# Fitting a minibinder to a PadR family regulator

How does a small protein grip a surface where acidic and basic side chains lie among greasy ones? Covering nonpolar groups is usually favorable, but covering a charge costs it water, and a polar partner must make up the loss. The site here, on a PadR family transcriptional regulator from the Terrabacteria group, poses that problem across its helices and loops.

Target sequence: MIELLILYSLKKRERTLYSLRSDIFEKFGYFTKPSTGTIHPALKRLLKSNVITIRNDFSSGGKKSTYYGLALHWQKKFNDLFFTPLSENPTIFFKEIQSRIAVMSLLENDLKETFIKDILIRLESFMLDLQNALDDEYASYDKYQLALLKKNIADINSYKTFINELEAQ

The starting binder has 77 residues and meets the target with its second and third helices.

Starting sequence: SLLDFLKEKLKGMSYDEGHKFAVAVFEELKKQAKEIGKEKGSKKLEKELKKNAFNIHRELKKAAHRLQKEREAAEEQ

Folding the sequences together gives this model.
């Protein structure tokens, strides 16, 4: 969810659209590279919900620069956005939690703890599905399908270790 | 139903409280699933009860989100 990255980037200072895109690319470009065509509509949504502010500034040549900043009561809206339900699809789920983890420092400690528990619950659910698939006596997995199943199990275990290492603070 | 009862409990909670409640409900249902599975000697029953616990957690999170969207809409009026 690009809104969360926008709010994190604006926490430090007001930014133009291009400065905002640049900051997101610098900090989070290893997992997301949003276009201005993605960022601009998200800014419009955040403006409509009064989470961010806008001001215009003019150069001596009359060139307009538009700056975005956090509204005074941004924290409640950030929390609401942060806890938008995560996808039931494992592929989409793992994409979604990267932006959440990247900005979870903006949560209060009790909400960080809740988020960590939510992720562990979902990882446990995925593990149950994988174990059921592995134990299915009627499944006729070829060697590549079995290797993929075992890889996914190992990946869930690795992710559980990673999530457990995230501390509330 | 249990889910309907739990959803009614959410209405008296803030969004943040609702998320903590959903985790607490899951932990209790998981604990009960383990205890019942052990008492009946059935890993299959434990797995089925855990699947239900995952489903209830998911549905409570969705219900908390819908309630919060309704509150936000009412505040903007």
């Amino acid at each position: 969810m690009i809104e969360l990255l926008i709010l994190y980037s604006l926490k430090k200072r007001e930014r133009t659209l291009y400065s905002l895109r640049s900051d997101i690319f610098e900090k989070f470009g290893y997992f997301t590279k949003p276009s201005t065509g993605t960022i601009h509509p998200a800014l419009k949504r955040l403006l409509k919900s009064n989470v961010i502010t806008i001001r215009n500034d003019f150069s001596s040549g009359g060139k307009k620069s538009t700056y975005y900043g956090l509204a005074l009561h941004w924290q409640k809206k950030f929390n609401d956005l942060f806890f938008t339900p995560l996808s039931e699809n494992p592929t989409i789920f793992f994409k979604e939690i990267q932006s959440r983890i990247a900005v979870m420092s903006l949560l209060e400690n009790d909400l960080k703890e809740t988020f960590i528990k939510d992720i562990l619950i979902r990882l446990e659910s995925f593990m149950l599905d994988l174990q059921n698939a592995l134990d299915d006596e009627y499944a006729s997995y070829d060697k590549y399908q079995l290797a993929l199943l075992k890889k996914n199990i190992a990946d869930i275990n690795s992710y559980k270790t990673f999530i457990n290492e995230l501390e509330a603070q | 139903s249990l889910l309907d009862f739990l959803k009614e409990k959410l209405k008296g909670m803030s969004y943040d409280e609702g998320h903590k409640f959903a985790v607490a409900v899951f932990e209790e249902l998981k604990k009960q699933a383990k205890e019942i599975g052990k008492e009946k000697g059935s890993k299959k029953l434990e797995k089925e009860l855990k699947k239900n616990a995952f489903n209830i957690h998911r549905e409570l999170k969705k219900a908390a989100h819908r309630l919060q969207k309704e509150r936000e809409a009412a505040e903007e009026q």

All structures and binding outcomes here are computer predictions, not laboratory measurements. Every mutation is in the binder, and each candidate is built from, and compared with, the best design so far.

## Around the target's Asp80, Glu88 and Asp110

Q: Asp16, on the binder's second helix, rests against target Leu111. What does glutamate in place of Asp16 do?

A: It is predicted to boost binding and is carried forward. The longer side chain still touches Leu111 but brings its negative charge near target Asp80, so the contacts do not explain the gain.

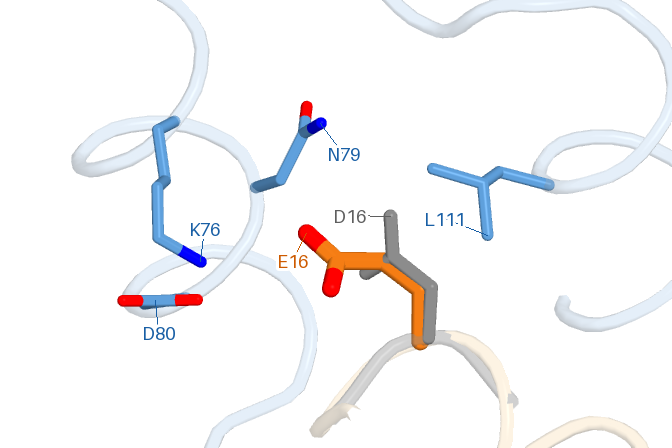
Glutamate in place of Asp16, with the old side chain gray, the new one orange, and target Lys76, Asn79, Asp80 and Leu111 blue. In every panel, a dashed line is a polar contact in that particular model; the discussion ignores those that don't recur across predictions.

Q: On the third helix, Arg58 lies against Glu88 in a target loop and forms a salt bridge with it. How does tyrosine in place of Arg58 fare?

A: This candidate is far inferior by the score and is dropped. The ring touches target Glu88 and Arg122 without bonding to either, which probably leaves Glu88 crowded and short of a polar partner.

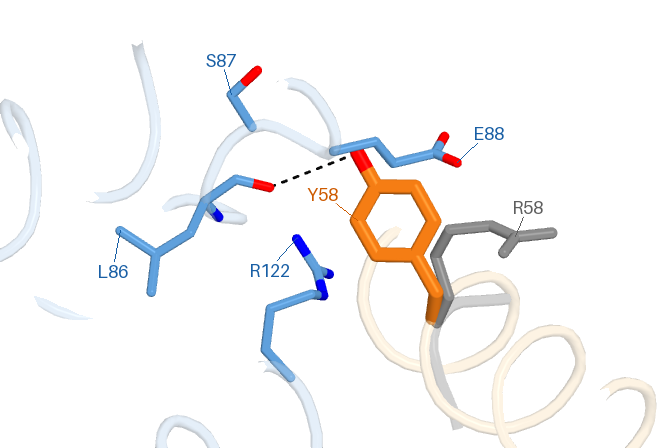
Tyrosine in place of Arg58, with target Leu86, Ser87, Glu88 and Arg122.

Q: Phe26, on the second helix, contacts target Ile121, while Gln68, on the third, hydrogen-bonds to target Asp80. What follows from leucine in place of both Phe26 and Gln68?

A: The pair is predicted to diminish binding sharply and is discarded. Leu26 still meets Ile121, but Leu68 only grazes Asp80. The binder also shifts, and its Tyr15 loses hold of target Asp80 and Phe83. Either mutation could be responsible.

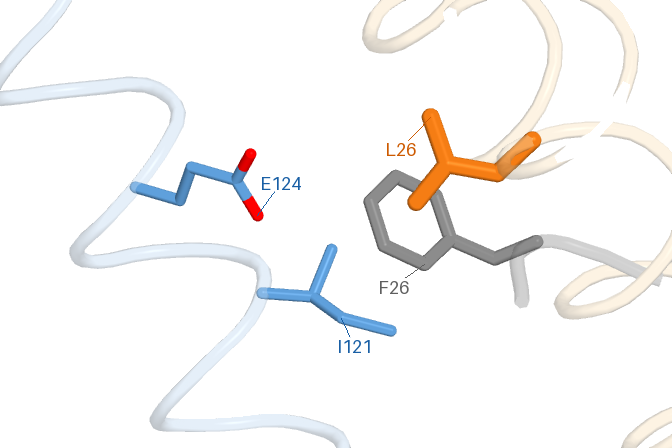
Leucine in place of Phe26, with target Ile121 and Glu124.

Q: Glu16 touches target Leu111, and Arg58 pairs with target Glu88. What about lysine in place of Glu16 together with phenylalanine in place of Arg58?

A: By the score, the candidate is inferior, so neither mutation stays. Lys16 bridges to target Asp110, and Phe58 settles against target Ile121, Arg122 and Ser125. These contacts may not repay the loss of the Glu88 pairing and of binder Tyr15's hydrogen bond to the target backbone, though the two mutations cannot be judged separately.

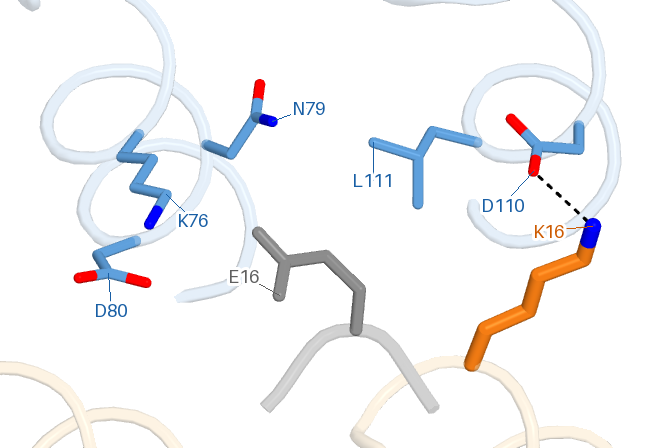
Lysine in place of Glu16, with target Lys76, Asn79, Asp80, Asp110 and Leu111.

Q: Lys20, on the second helix, forms a salt bridge with target Asp110, as Arg58 does with target Glu88. How does the binder respond to glutamate in place of Lys20 and glycine in place of Arg58?

A: The combination is predicted to diminish binding greatly and is set aside. Glu20 puts like charges together at Asp110, and Gly58 makes no lasting contact. Repulsion, the lost bridges and glycine's tendency to loosen a helix could all contribute.

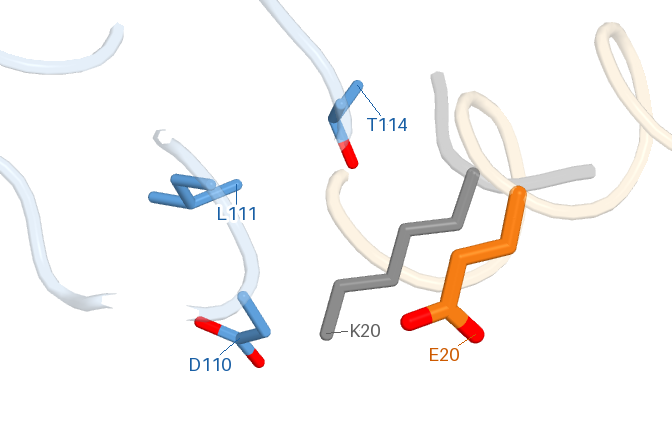
Glutamate in place of Lys20, with target Asp110, Leu111 and Thr114.

## Along the target from Asp110 to Leu128

Q: Phe54, on the third helix, covers target Ile121, Glu124, Ser125 and Leu128. What is the effect of histidine in place of Phe54?

A: The result is far inferior by the score, and phenylalanine stays. Histidine hydrogen-bonds to the backbone of Ile121 and still touches Glu124 and Ser125, while both it and binder Lys47 lose Leu128. A polar ring probably pays too much to shed water on this partly greasy patch.

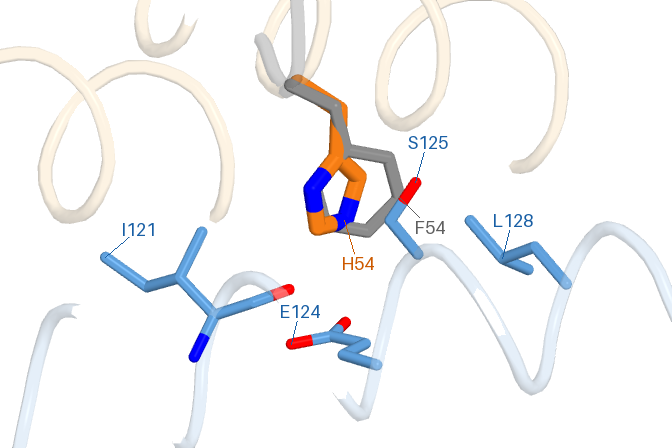
Histidine in place of Phe54, with target Ile121, Glu124, Ser125 and Leu128.

Q: Lys20 both leans on target Asp110 and balances its charge. What happens with threonine in place of Lys20?

A: This mutation is predicted to diminish binding severely and is not kept. Threonine hydrogen-bonds to target Thr114 but no longer engages Asp110. As the only change, it suggests that lysine's reach and positive charge matter here.

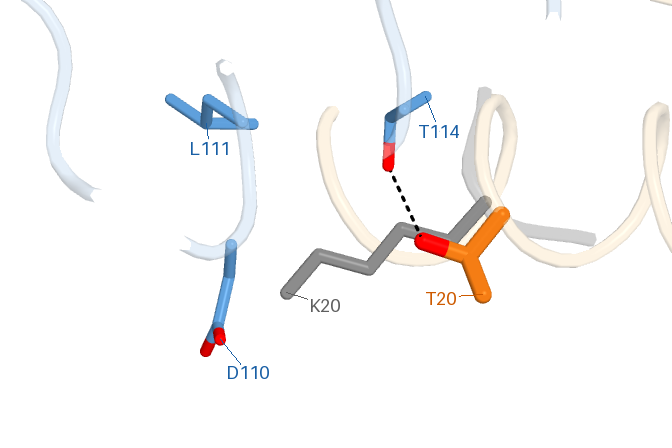
Threonine in place of Lys20, with target Asp110, Leu111 and Thr114.

Q: The patch under Phe54 includes acidic Glu124 as well as nonpolar Ile121 and Leu128 of the target. How does arginine in place of Phe54 do?

A: It is far inferior by the score and goes no further. The binder has no reliably predicted placement, so new contacts cannot be read. One inference is that this patch resists a charged group, even with an acid nearby.

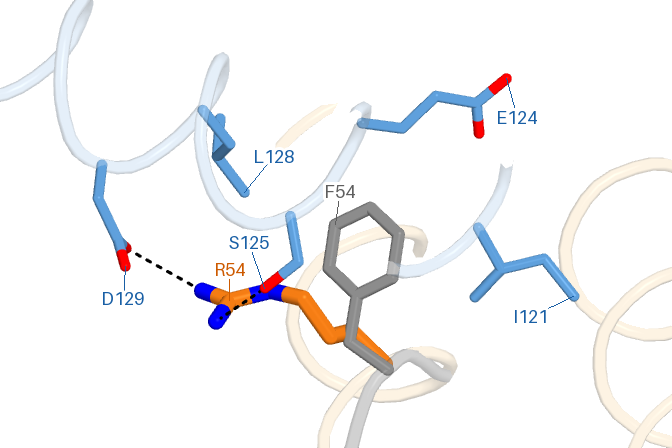
Arginine in place of Phe54, with target Ile121, Glu124, Ser125, Leu128 and Asp129.

Q: One helical turn from Phe54 and its patch, binder Lys50 forms a salt bridge with target Glu124. What comes of isoleucine in place of both Lys50 and Phe54?

A: Together they are predicted to boost binding, and this becomes the best design so far. Ile54 rests on target Ser125, while Ile50 just brushes target Glu124 and Leu128. These sparser contacts do not account for the gain, and neither mutation can be credited alone. Position 54 does remain nonpolar, unlike with histidine or arginine.

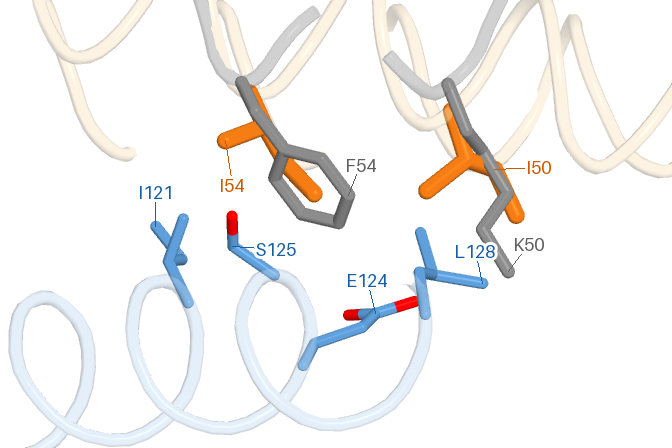
Isoleucine in place of Phe54 and Lys50, with target Ile121, Glu124, Ser125 and Leu128.

## Target Phe83 and the charged rim

Q: Gln68 lies against target Asp80 and hydrogen-bonds to it. What does asparagine in place of Gln68 do?

A: Predicted binding is about the same, so glutamine remains. The shorter amide keeps the hydrogen bond, which may be why the reduced packing costs little.

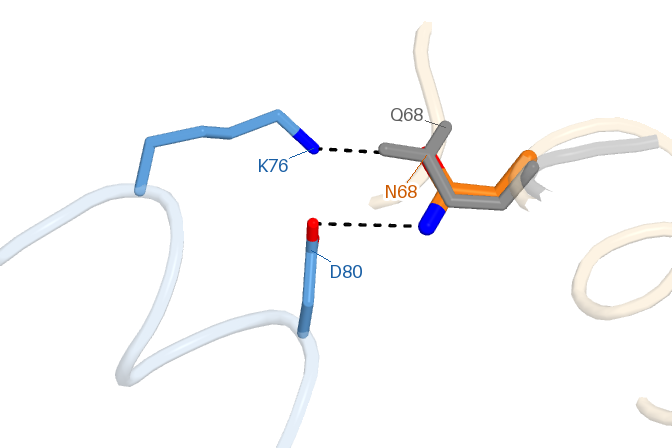
Asparagine in place of Gln68, with target Lys76 and Asp80.

Q: Glu16 touches target Leu111 near Asp80, whereas Arg66, on the third helix, has no regular target contact. What about aspartate in place of Glu16 with glutamate in place of Arg66?

A: The candidate is level by the score and is not adopted. Asp16 keeps the Leu111 contact and sits clear of Asp80, while Glu66 finds no partner. Glutamate's earlier advantage at position 16 may depend on the surrounding sequence, or the second mutation may mask it.

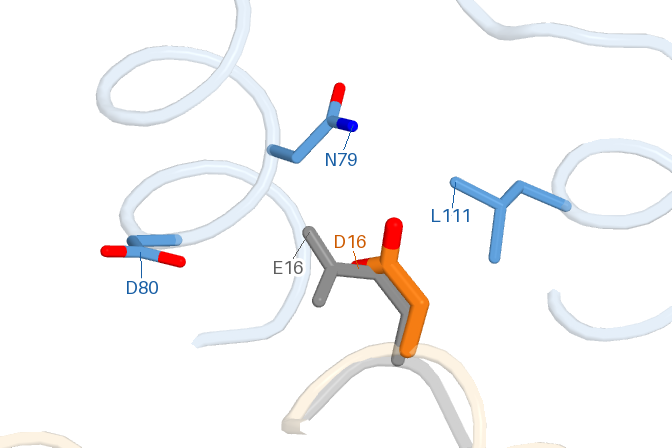
Aspartate in place of Glu16, with target Asn79, Asp80 and Leu111.

Q: His19, on the second helix, sits against target Phe83. How does asparagine in place of His19 fare?

A: It is superior by the score and joins the best design so far. Asparagine still touches Phe83. Elsewhere, binder Glu27 meets target Lys117 and binder Ile54 reaches target Glu124, while binder Gln68 packs less against target Asp80. Exchanging the ring for an amide may let the helices seat more comfortably.

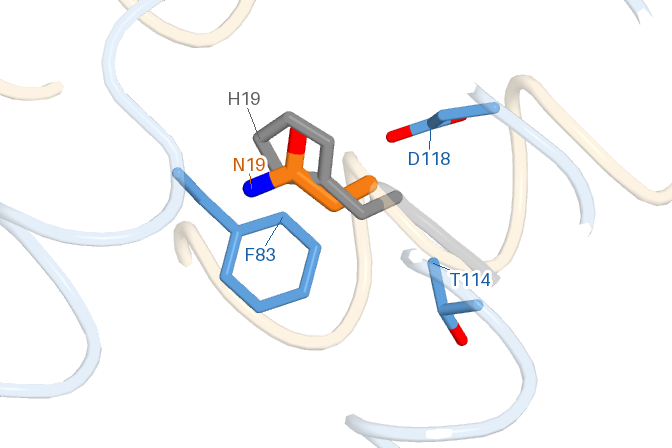
Asparagine in place of His19, with target Phe83, Thr114 and Asp118.

Q: Lys30, further along the second helix, pairs with target Glu124. What follows from tyrosine in place of Lys30?

A: The score hardly moves, and lysine is retained. Tyrosine makes no consistent target contact, and the bridge from binder Arg58 to target Glu88 also lapses. Neither salt bridge seems essential in this design.

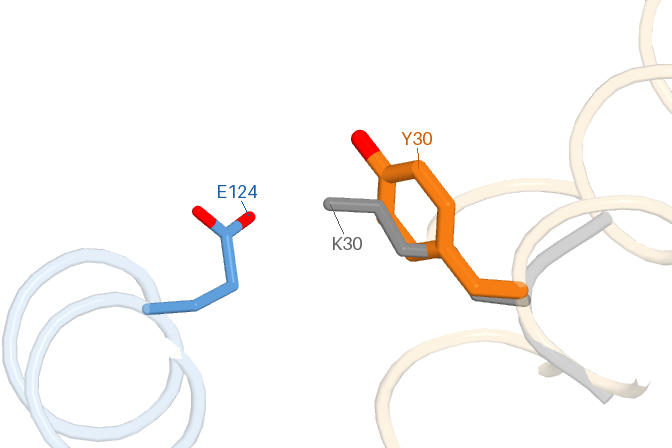
Tyrosine in place of Lys30, with target Glu124.

Q: Glu72, near the end of the third helix, now bridges to target Lys77 while lying close to the like charge of target Asp80. What happens with tyrosine in place of Glu72?

A: Binding is predicted to stay much as it is, and the mutation is left out. Tyrosine leans on Lys77 and hydrogen-bonds to Asp80, perhaps an even trade for the salt bridge.

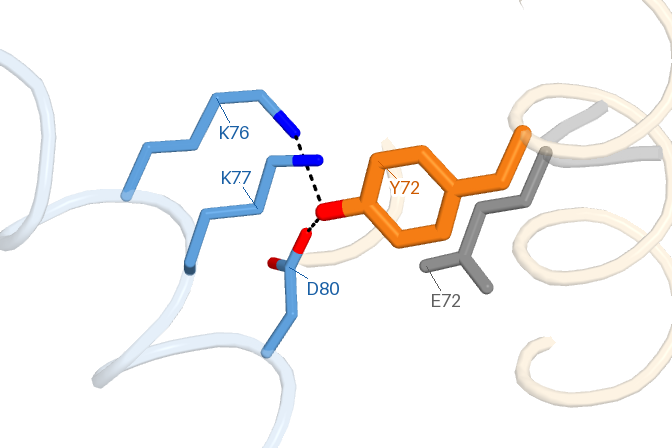
Tyrosine in place of Glu72, with target Lys76, Lys77 and Asp80.

Q: Asn19 contacts target Phe83. What is the effect of glutamine in place of Asn19?

A: The two are comparable by the score, so asparagine stays. Glutamine also touches Phe83, binder Glu16 gains a bridge to target Lys76, and binder Gln68 packs against target Asp80 again. Either amide appears to suit the position.

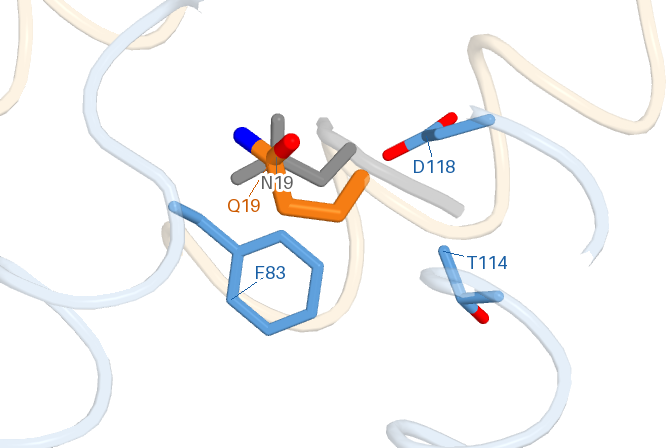
Glutamine in place of Asn19, with target Phe83, Thr114 and Asp118.

Q: Glu72 is attracted by target Lys77 and repelled by target Asp80. How does arginine in place of Glu72 do?

A: Reversing the charge leaves predicted binding essentially unchanged, and glutamate is kept. Arginine bridges to Asp80 instead of Lys77. With both charges on offer, this edge probably accommodates either sign.

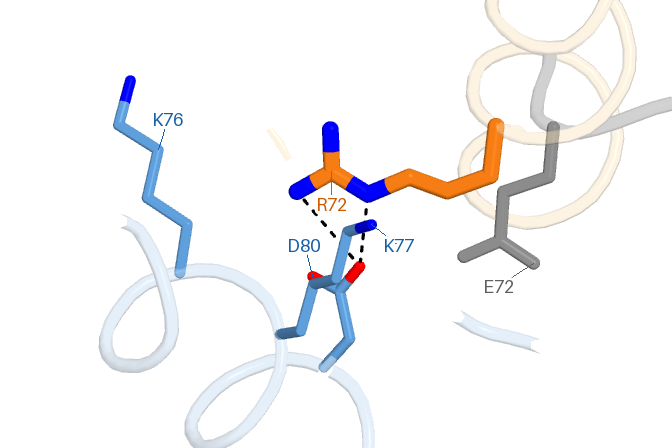
Arginine in place of Glu72, with target Lys76, Lys77 and Asp80.

Q: Arg58 still touches target Glu88 and pairs with its charge. What comes of asparagine in place of Arg58?

A: This candidate roughly ties by the score and is not carried forward. Asparagine stays against Glu88 and hydrogen-bonds to both it and target Arg122. Polar bonding, which tyrosine did not supply, seems able to stand in for the salt bridge.

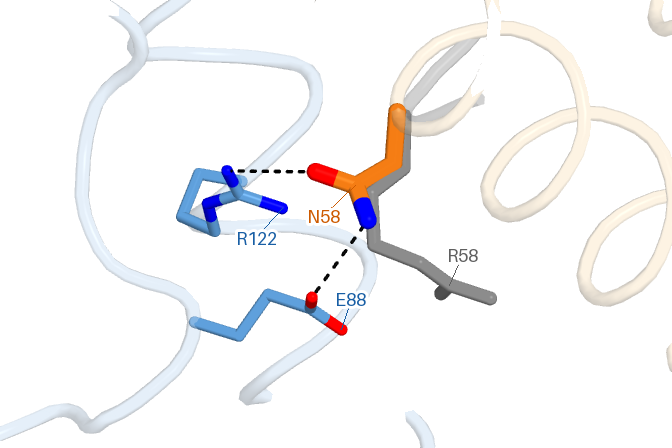
Asparagine in place of Arg58, with target Glu88 and Arg122.

## The interface as a whole

The best design overall has glutamate in place of Asp16, asparagine in place of His19, and isoleucine in place of both Lys50 and Phe54. It is far superior to the start by the score, and its interface is modelled with confidence.

Final sequence: SLLDFLKEKLKGMSYEEGNKFAVAVFEELKKQAKEIGKEKGSKKLEKELIKNAINIHRELKKAAHRLQKEREAAEEQ

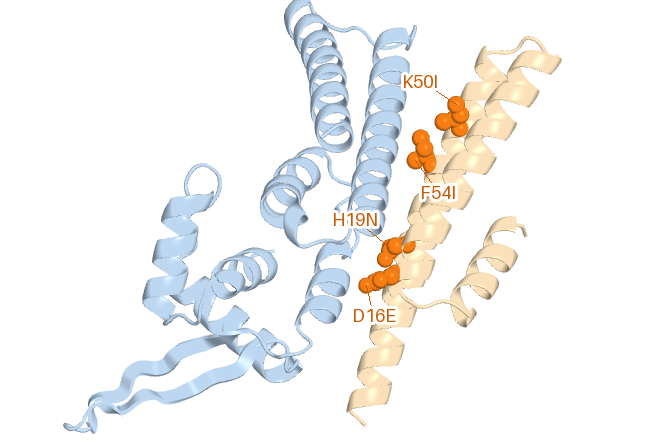
The final complex, with the target pale blue, the binder pale orange and the side chains that differ from the start as orange spheres.

On the binder's second helix, the predictions favor lysine at position 20 for target Asp110 and an amide at 19 against target Phe83. An acid is acceptable at 16, where glutamate touches target Leu111 and, in the final model, hydrogen-bonds to target Asn79. On the third helix, they favor a nonpolar residue at 54 near target Ser125, with isoleucines at 50 and 54 doing best as a pair. Position 58 suits a polar partner for target Glu88, either arginine or asparagine. Either amide at 68 serves target Asp80, and positions 30 and 72 tolerate the changes tried.

Binder Tyr15 on target Phe83, Val23 on target Lys117, Phe26 on target Ile121, His57 and Lys61 on target Asp118, and His65 on target Thr84 and Pro85 complete the main contacts, although none is tested by a mutation of its own.

The predictions argue against histidine or arginine at 54, against giving up the lysine at 20, against an aromatic ring at 58, and against leucines at 26 and 68 together.